User: What surface does this nanobody cover on its target, a GNAT family acetyltransferase from Actinopolyspora?

Target sequence: MSVEIRKAERGEEQRLTWIQRQAWSPETSPAPPRPSGESIFDGHVEAGNVLVADASGLAVGFSKLVPLTTSSPRLAGTGDHVQQLHGLSVLPDHRGRGIARMMLAAVRAESLRRGATRVTLRVLGTNQRAMRLYRAAGYEVEGRLRGEFRIGDRFVDEVLMALELSS

Starting nanobody: QVQLVESGGGLVQSGDSLRLSCTASGRTSDIVLMGWYRQAPGKRRELVADIFNSGNPNYADSVKGRFTISRDNTKDTVYLQMNSLKPEDTAVYYCNAISVSSPDPYWGKGTQVTVSS

This is the structural model for those sequences.
């Protein structure tokens, strides 16, 4: 299978939302599933911040890589070196094929493209598979917020991880 | 493991064109991005251009409109067409690749480009 990495395109909103819903579980996300009619994009500008794994012309995974200064505009000047990875979704039927690892290599590549020295992410403590994947890609734990979310009858930790990029 | 071999560097006059090539070998299916950095004496290595395996390109502002990056999927080769060369383009040009198989980029040995006025 040939998987290509590209930026998201205008018009893909429903496909990407659908992928996110298929990949969603209470072990991977503290928020409820995104409504099926809701766009993953926050306008046209957001497409440039979305990397897509494309298999034979069809999106099968994506991740949102957002500059810290887009999320927090008041940090312009001091946060310009930081990218935030806001999730990584791969269709369940396409898991186990190295697509998530390719997506993380793409996140690293795009972050270097943007001149970043640091990529940050948050992951639920219940998501051990994702944490192993991030560690294998060079991310390290920087903190753990105990009981940050209540999911069902359990309190779930939020784990803070980062990748340091050298130029 | 990926190996990168550059070619096409040389000495040219201001206003001339030059085409660099970089061929990848080894685990090339794992490569998500290939590109070119350059380093002039006394300066930091800087991005010139890169291209995702989908063909999506990116350029440094200093070369936009003058340089074009492209790839040939059948040869695992990326090209940098450099038009309207200026003395400030003088540098060693390094091919790089980002791959699933390594957290660190792969680098070529570099090829010298010298633009005389």
């Amino acid at each position: 299978m040939s998987v290509e990495i590209r930026k998201a395109e205008r018009g893909e909103e429903q496909r990407l939302t659908w992928i996110q819903r298929q990949a969603w579980s209470p072990e991977t996300s503290p928020a409820p599933p995104r409504p099926s009619g809701e766009s993953i994009f926050d306008g046209h500008v957001e497409a440039g911040n979305v990397l897509v794994a494309d298999a034979s012309g069809l999106a099968v995974g994506f991740s949102k890589l957002v500059p810290l200064t887009t999320s927090s505009p008041r940090l312009a000047g001091t946060g310009d070196h930081v990218q935030q990875l806001h999730g990584l979704s791969v269709l369940p039927d396409h898991r186990g094929r190295g697509i998530a690892r390719m997506m993380l290599a793409a996140v690293r590549a795009e972050s270097l493209r943007r001149g970043a020295t640091r990529v940050t992410l948050r992951v639920l403590g219940t998501n051990q598979r994702a944490m192993r994947l991030y560690r294998a890609a060079g991310y390290e734990v920087e903190g753990r917020l105990r009981g940050e979310f209540r999911i069902g009858d359990r309190f779930v930790d939020e784990v803070l991880m980062a990748l340091e990029l050298s130029s | 493991q990926v190996q990168l071999v550059e070619s096409g560097g040389g000495l040219v006059q201001s206003g001339d064109s030059l085409r660099l090539s970089c061929t990848a070998s080894g685990r090339t299916s794992d490569i998500v991005l290939m590109g070119w950095y350059r380093q002039a004496p006394g300066k930091r290595r800087e991005l010139v251009a890169d291209i995702f395996n989908s063909g999506n390109p990116n350029y440094a502002d200093s070369v936009k409109g003058r340089f074009t990056i492209s790839r040939d999927n059948t040869k695992d080769t990326v090209y940098l067409q450099m038009n309207s060369l200026k003395p400030e383009d003088t540098a060693v040009y390094y091919c790089n690749a980002i791959s699933v198989s390594s957290p660190d980029p792969y680098w070529g040995k570099g090829t010298q480009v010298t633009v005389s006025s």

Expert: It covers one face of a target helix, from Arg101 to Arg113, and the neighboring strand around Ile5. Three helix alanines, Ala105, Ala106 and Ala109, form a nonpolar patch with Ile5, Leu51 and Met102, bordered by charged residues such as Arg108 and Arg113. Numbering runs sequentially along each chain, with no antibody scheme. All structures here are modelled, so every effect on binding is a prediction rather than a measurement.

User: What happens on changing the binder's Asp50 to Val?

Expert: Asp50, in CDR2, lies against target Arg113 and forms a salt bridge with it. The change is predicted to be very harmful, and no reliable bound arrangement emerges. Valine cannot pair with a positive charge, which probably explains the loss. The starting design stays.

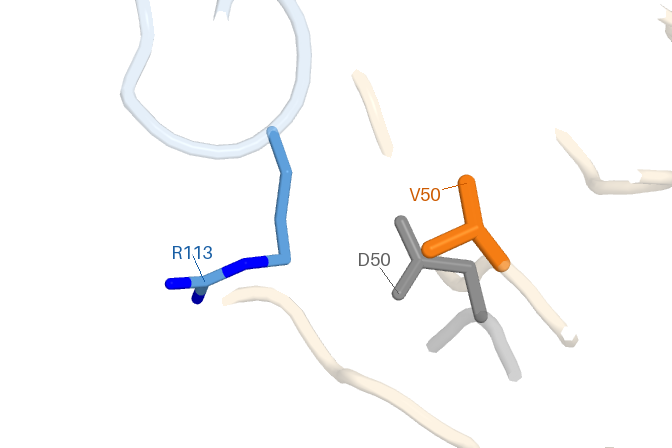
Binder Asp50 to Val beside target Arg113, with the old side chain in gray, the new one in orange and the target in blue. These views use one predicted model apiece and draw its polar contacts as dashes; the text goes by what most predictions agree on, which may be fewer bonds.

User: What about Asp50 to Val together with Asn56 to Gln?

Expert: Both CDR2 residues hold target Arg113, Asn56 through backbone and side-chain hydrogen bonds. This variant is much less likely to bind, by the model, and its placement is uncertain. Since Val50 alone brings a large predicted loss, the pair says little about Gln56.

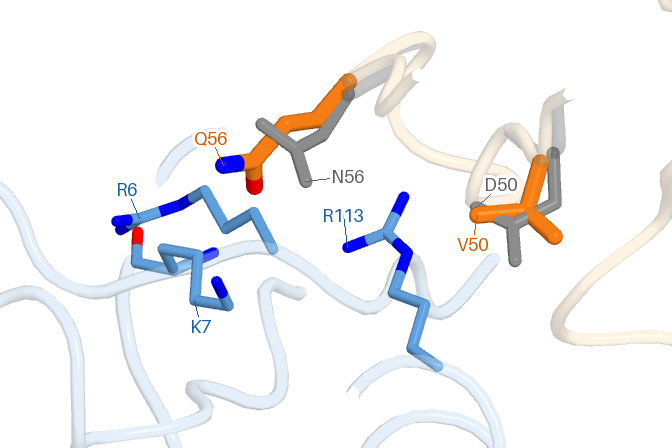
Asn56 to Gln and Asp50 to Val, overlaid on the earlier pose, with target Arg6, Lys7 and Arg113.

User: And Asn58 to Tyr?

Expert: Asn58, also in CDR2, rests against target Arg113. The modelled interaction gets much stronger. Tyr58 touches the same arginine, and binder Phe52 adds a contact with target Ala109. An aromatic ring plausibly gives arginine's flat charged group a broader surface to lie on. This becomes the best design so far, and Tyr58 carries forward.

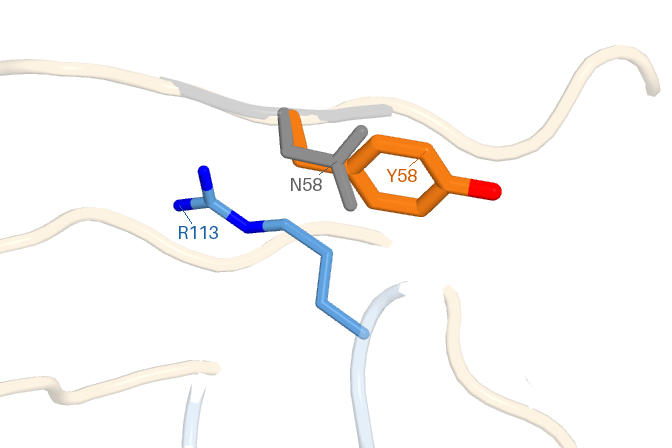
Asn58 to Tyr beside target Arg113.

User: How does Phe52 to Arg fare?

Expert: Phe52 in CDR2 spans the target's strand and helix, touching Ile5, Ala106, Ala109, Glu110 and Arg113. The result is a large predicted loss, with no dependable pose. A positive charge likely sits poorly on a mostly nonpolar patch next to Arg113.

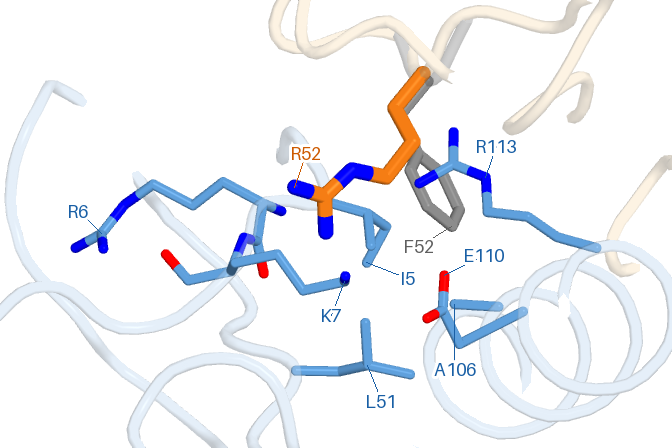
Phe52 to Arg, overlaid on the earlier pose, with target residues including Ile5, Glu110 and Arg113.

User: What if Asp50 to Gly is combined with Ser99 to Asn?

Expert: Asp50 supplies the salt bridge to target Arg113, while Ser99 in CDR3 only grazes target Ala105. Together the changes are predicted to be very harmful, leaving the complex poorly defined. Removing the charge is the likely cause, as with Val50, though neither change is tested separately.

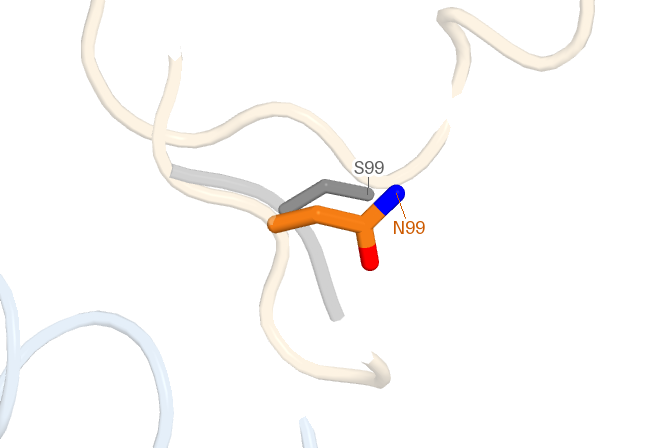
Ser99 to Asn, overlaid on the earlier pose, with no target residue near enough to draw.

User: And Ser54 to Pro with Pro105 to Asn?

Expert: Ser54 in CDR2 hydrogen-bonds to the backbone of target Ile5 and touches Arg6. The binder's Pro105, in CDR3, just brushes target Leu112. The modelled interaction gets much weaker, and the binder has no clear placement. Proline lacks both serine's hydroxyl and a backbone NH, so it may break the link to the strand, but either change could also reshape its loop.

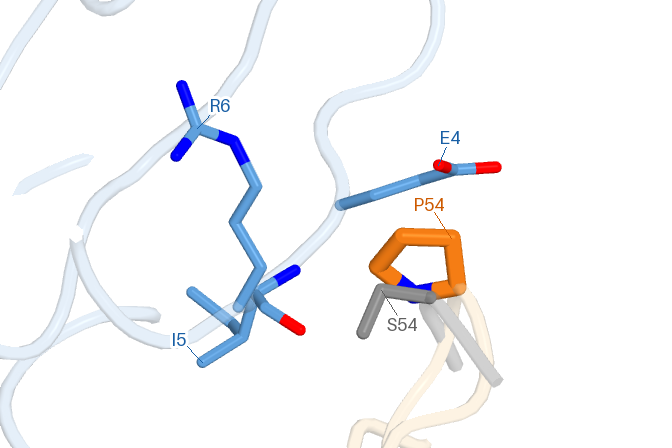
Ser54 to Pro, overlaid on the earlier pose, with target Glu4, Ile5 and Arg6.

User: What does Phe52 to Leu do?

Expert: The Phe52 ring reaches from target Ile5 across to the helix. Replacing it brings a large predicted loss. Leu52 keeps only the Arg113 contact, although binder Val32 now touches target Ala106 and Asp50 lies against Arg113. Being hydrophobic is apparently not enough, as leucine seems too small to span the site.

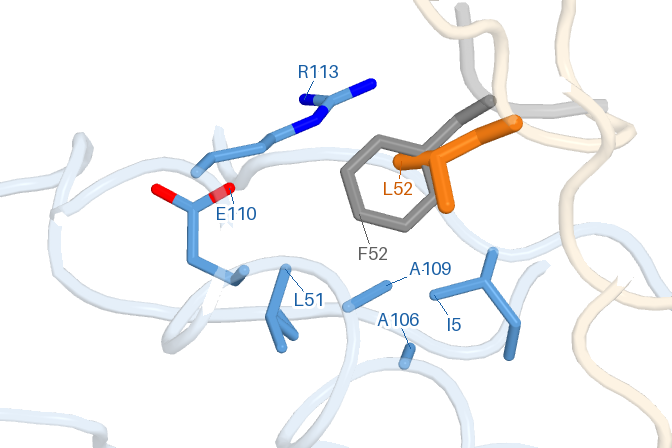
Phe52 to Leu among target Ile5, Leu51, Ala106, Ala109, Glu110 and Arg113.

User: What about Val32 to Thr?

Expert: Val32, in CDR1, nestles against target Ile5, Met102 and Ala105. By the model, this variant is far less likely to bind, and its contacts cannot be read reliably. Threonine has nearly valine's shape, which suggests that its hydroxyl is unwelcome among these nonpolar neighbors.

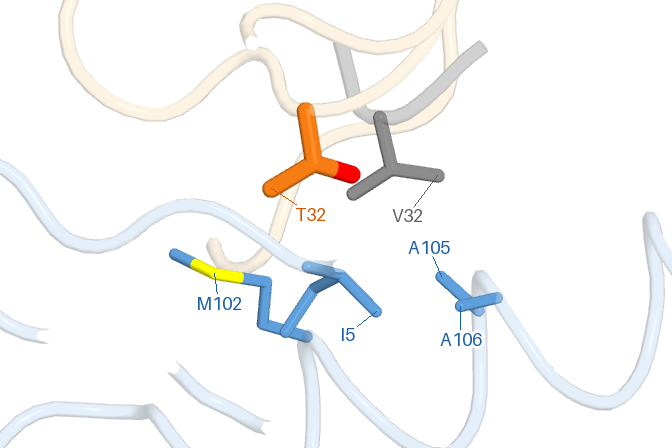
Val32 to Thr with target Ile5, Met102, Ala105 and Ala106.

User: And Val32 to Phe?

Expert: This puts a ring where valine meets target Ile5, Met102 and Ala105. It is predicted to be very harmful, with no trustworthy pose. Phenylalanine is nonpolar but probably too bulky for the space.

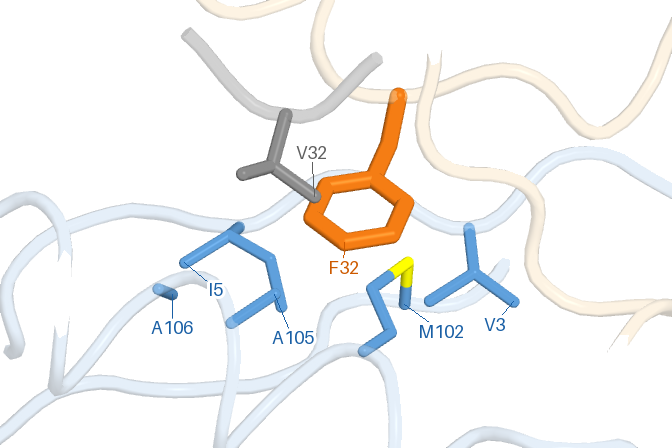
Val32 to Phe with target Val3, Ile5, Met102, Ala105 and Ala106.

User: How does Tyr58 to Ser compare?

Expert: Tyr58 lies against target Arg113 in the best design so far. With serine, the modelled interaction gets far weaker and no convincing complex appears. Both serine and asparagine fare much worse than tyrosine, supporting the idea that this arginine favors a broad ring over a small polar group.

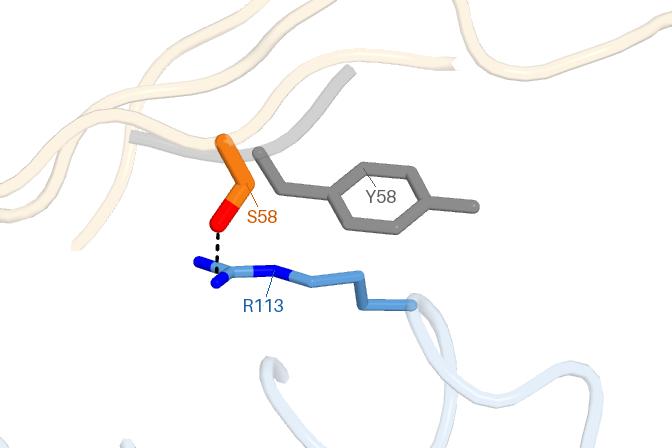
Tyr58 to Ser beside target Arg113.

User: What happens with Val32 to Pro?

Expert: Valine touches both the target's strand, at Ile5, and its helix, at Met102 and Ala105. The change is a predicted loss, though milder than with threonine or phenylalanine. Pro32 keeps the helix contacts but loses Ile5, and binder Phe52 leaves target Glu110. Binder Asp30, Asp50 and Ile98 gain packing against target Met102, Arg113 and Arg108, respectively. Being compact and nonpolar, proline may be a partial substitute that fails to reach the strand.

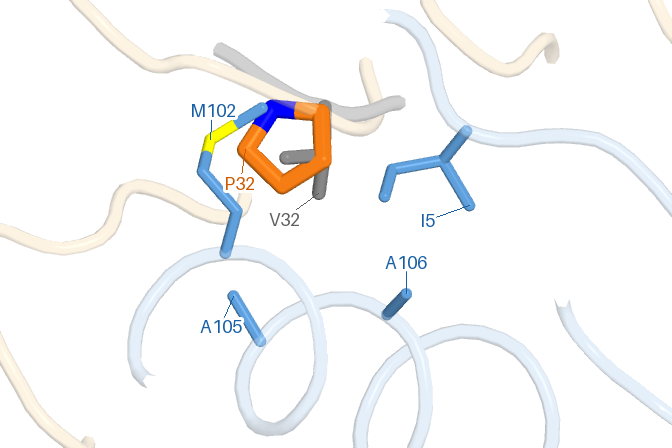
Val32 to Pro with target Ile5, Met102, Ala105 and Ala106.

User: And Phe52 to Trp?

Expert: Phenylalanine covers target Ile5 and the helix face from Ala106 to Arg113. The variant is much less likely to bind, by the model, and cannot be placed with confidence. The larger ring may not fit with its neighbors as they stand, but there are no contacts to confirm that.

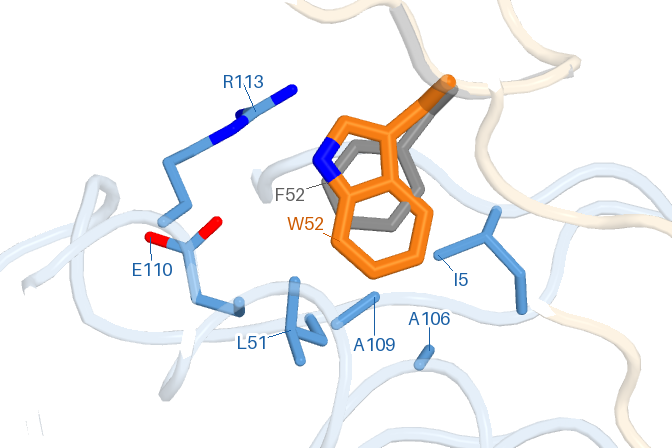
Phe52 to Trp, overlaid on the earlier pose, with target residues including Ile5, Leu51 and Arg113.

User: What about Leu33 to Tyr?

Expert: Leu33 in CDR1 sits on target Ala109. A large predicted loss follows. Tyr33 still touches Ala109, and binder Ile98 and Pro103 gain contacts with target Arg108 and Ala137, respectively. However, binder Val32 loses target Ile5, and Asn56 loses its backbone hydrogen bond to Arg113. The extra bulk may nudge the binder off those anchors.

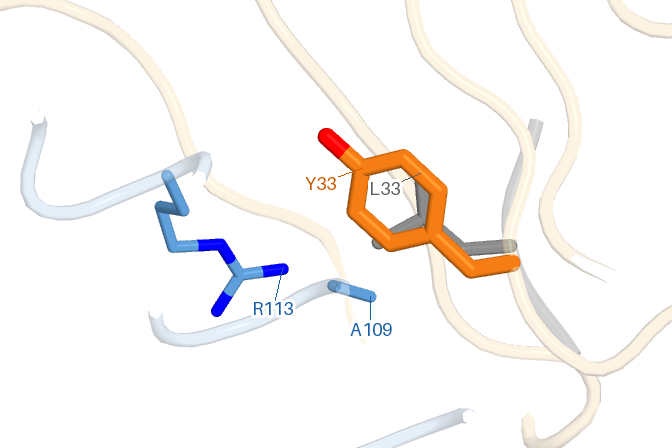
Leu33 to Tyr with target Ala109 and Arg113.

User: How do Phe52 to Met and Pro57 to Phe fare together?

Expert: Phe52 bridges the target's strand and helix, whereas Pro57 in CDR2 hardly reaches target Arg113. The pair is predicted to be very harmful, and the binding arrangement is unresolved. Losing the flat ring at 52 or proline's restraint on the loop could each be responsible.

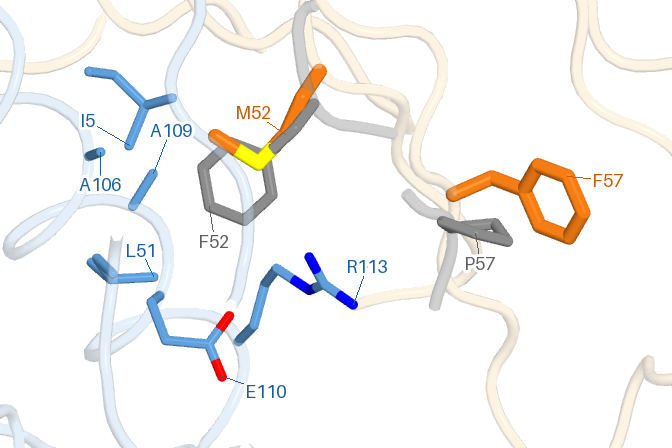
Phe52 to Met and Pro57 to Phe, with target residues including Ile5, Ala109 and Arg113.

User: And Asn56 to Arg?

Expert: Asn56 hydrogen-bonds to target Arg113 through its backbone and side chain. The modelled interaction gets much weaker, with no reliable pose. A positive charge near target Arg6, Lys7 and Arg113 is probably repelled.

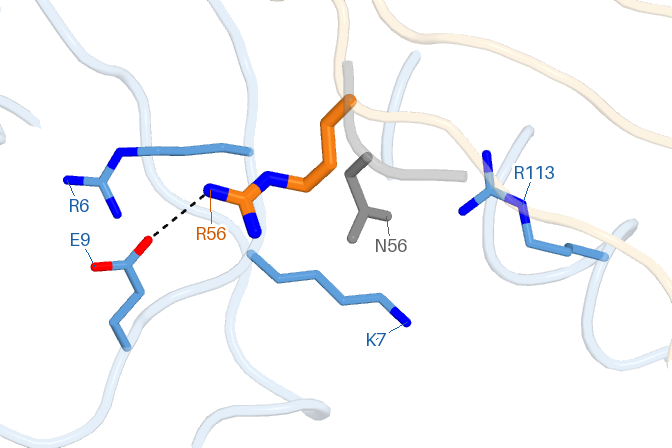
Asn56 to Arg with target Arg6, Lys7, Glu9 and Arg113.

User: What about Phe52 to Trp together with Asn56 to Gln?

Expert: Phe52 touches target Ile5, Ala106, Ala109, Glu110 and Arg113, and Asn56 hydrogen-bonds to that arginine. The combination is predicted to be helpful and becomes the best design so far, so both changes join Tyr58.

Trp52 keeps phenylalanine's contacts and adds target Arg6 and Leu51. Gln56 leaves Arg113 to lie along target Arg6 and Lys7, hydrogen-bonding to the Lys7 backbone. Binder Val100 gains target Ala105. In exchange, binder Val32 loses target Met102, Asn53 loses its hydrogen bond to target Val3, and Ser54 loses Arg6.

Since Trp52 alone is a large predicted loss, its effect depends on position 56. Perhaps glutamine's move toward the strand makes room for the larger ring. Gln56 is not tried alone, so its own contribution is unknown.

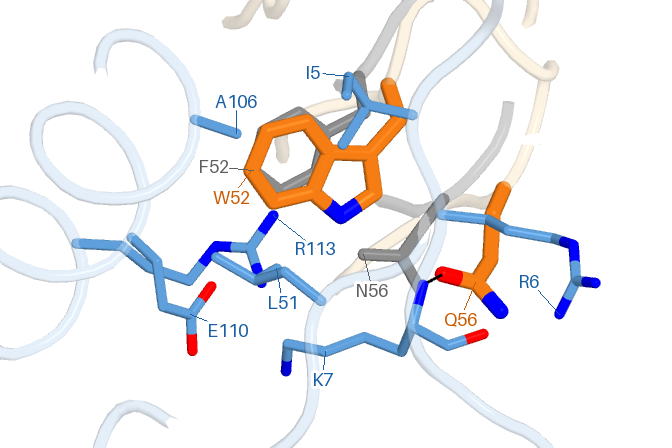
Phe52 to Trp and Asn56 to Gln, with target residues including Arg6, Lys7, Leu51 and Arg113.

User: What does Val100 to Ile do?

Expert: Val100, in CDR3, touches target Arg101, Met102 and Ala105. The variant is less likely to bind, by the model, so valine stays. Ile100 keeps Arg101 and Met102 but loses Ala105, while binder Pro105 gains target Leu112. The longer side chain may sit less snugly against the helix.

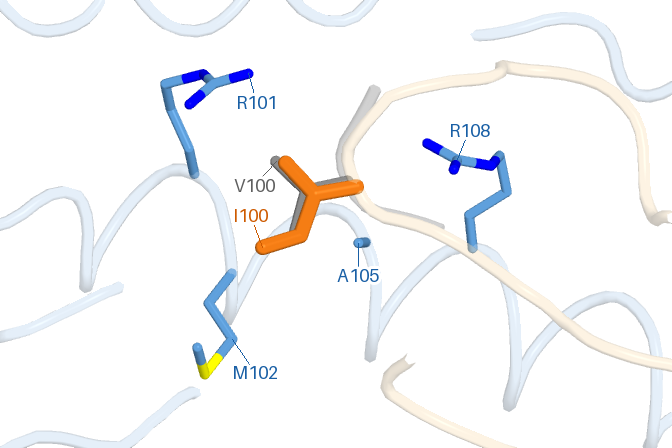
Val100 to Ile with target Arg101, Met102, Ala105 and Arg108.

User: Which design comes out best overall?

Expert: The one carrying Phe52 to Trp, Asn56 to Gln and Asn58 to Tyr, all in CDR2. It is a large predicted gain over the start, and its interface is modelled with confidence.

Final sequence: QVQLVESGGGLVQSGDSLRLSCTASGRTSDIVLMGWYRQAPGKRRELVADIWNSGQPYYADSVKGRFTISRDNTKDTVYLQMNSLKPEDTAVYYCNAISVSSPDPYWGKGTQVTVSS

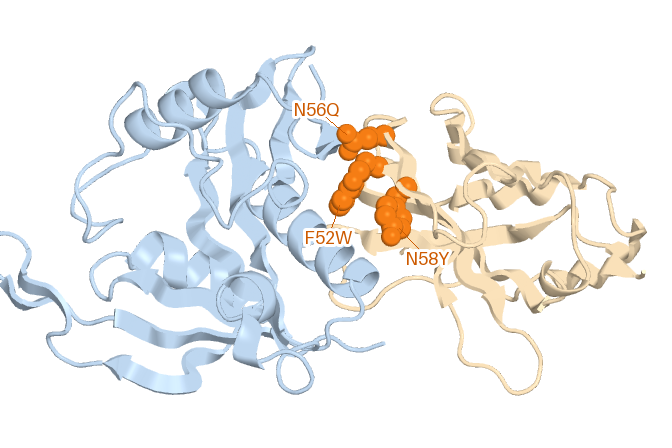
The whole final complex, with the target in pale blue, the binder in pale orange and the side chains that differ from the start as orange spheres.

User: So what does this target want from a binder?

Expert: The predictions favor surrounding target Arg113 with a negative charge at binder position 50 and an aromatic ring at 58. They also favor an aromatic at 52 that spans strand and helix, ideally tryptophan paired with Gln56. Binder Asn53, Ser54 and Gln56 hydrogen-bond to the target strand's backbone. Modestly sized nonpolar side chains, Val32, Leu33, Ile98 and Val100, cover the alanine-rich helix, while the CDR3 backbone hydrogen-bonds to target Arg108.

The predictions disfavor removing the charge at 50, small polar residues at 58, arginine at 52 or 56, and leucine at 52. They also count against a hydroxyl or proline at 32 and added bulk at 32, 33 or 100. Positions 52 and 56 are best judged together, because tryptophan is favored beside glutamine and disfavored beside the original asparagine.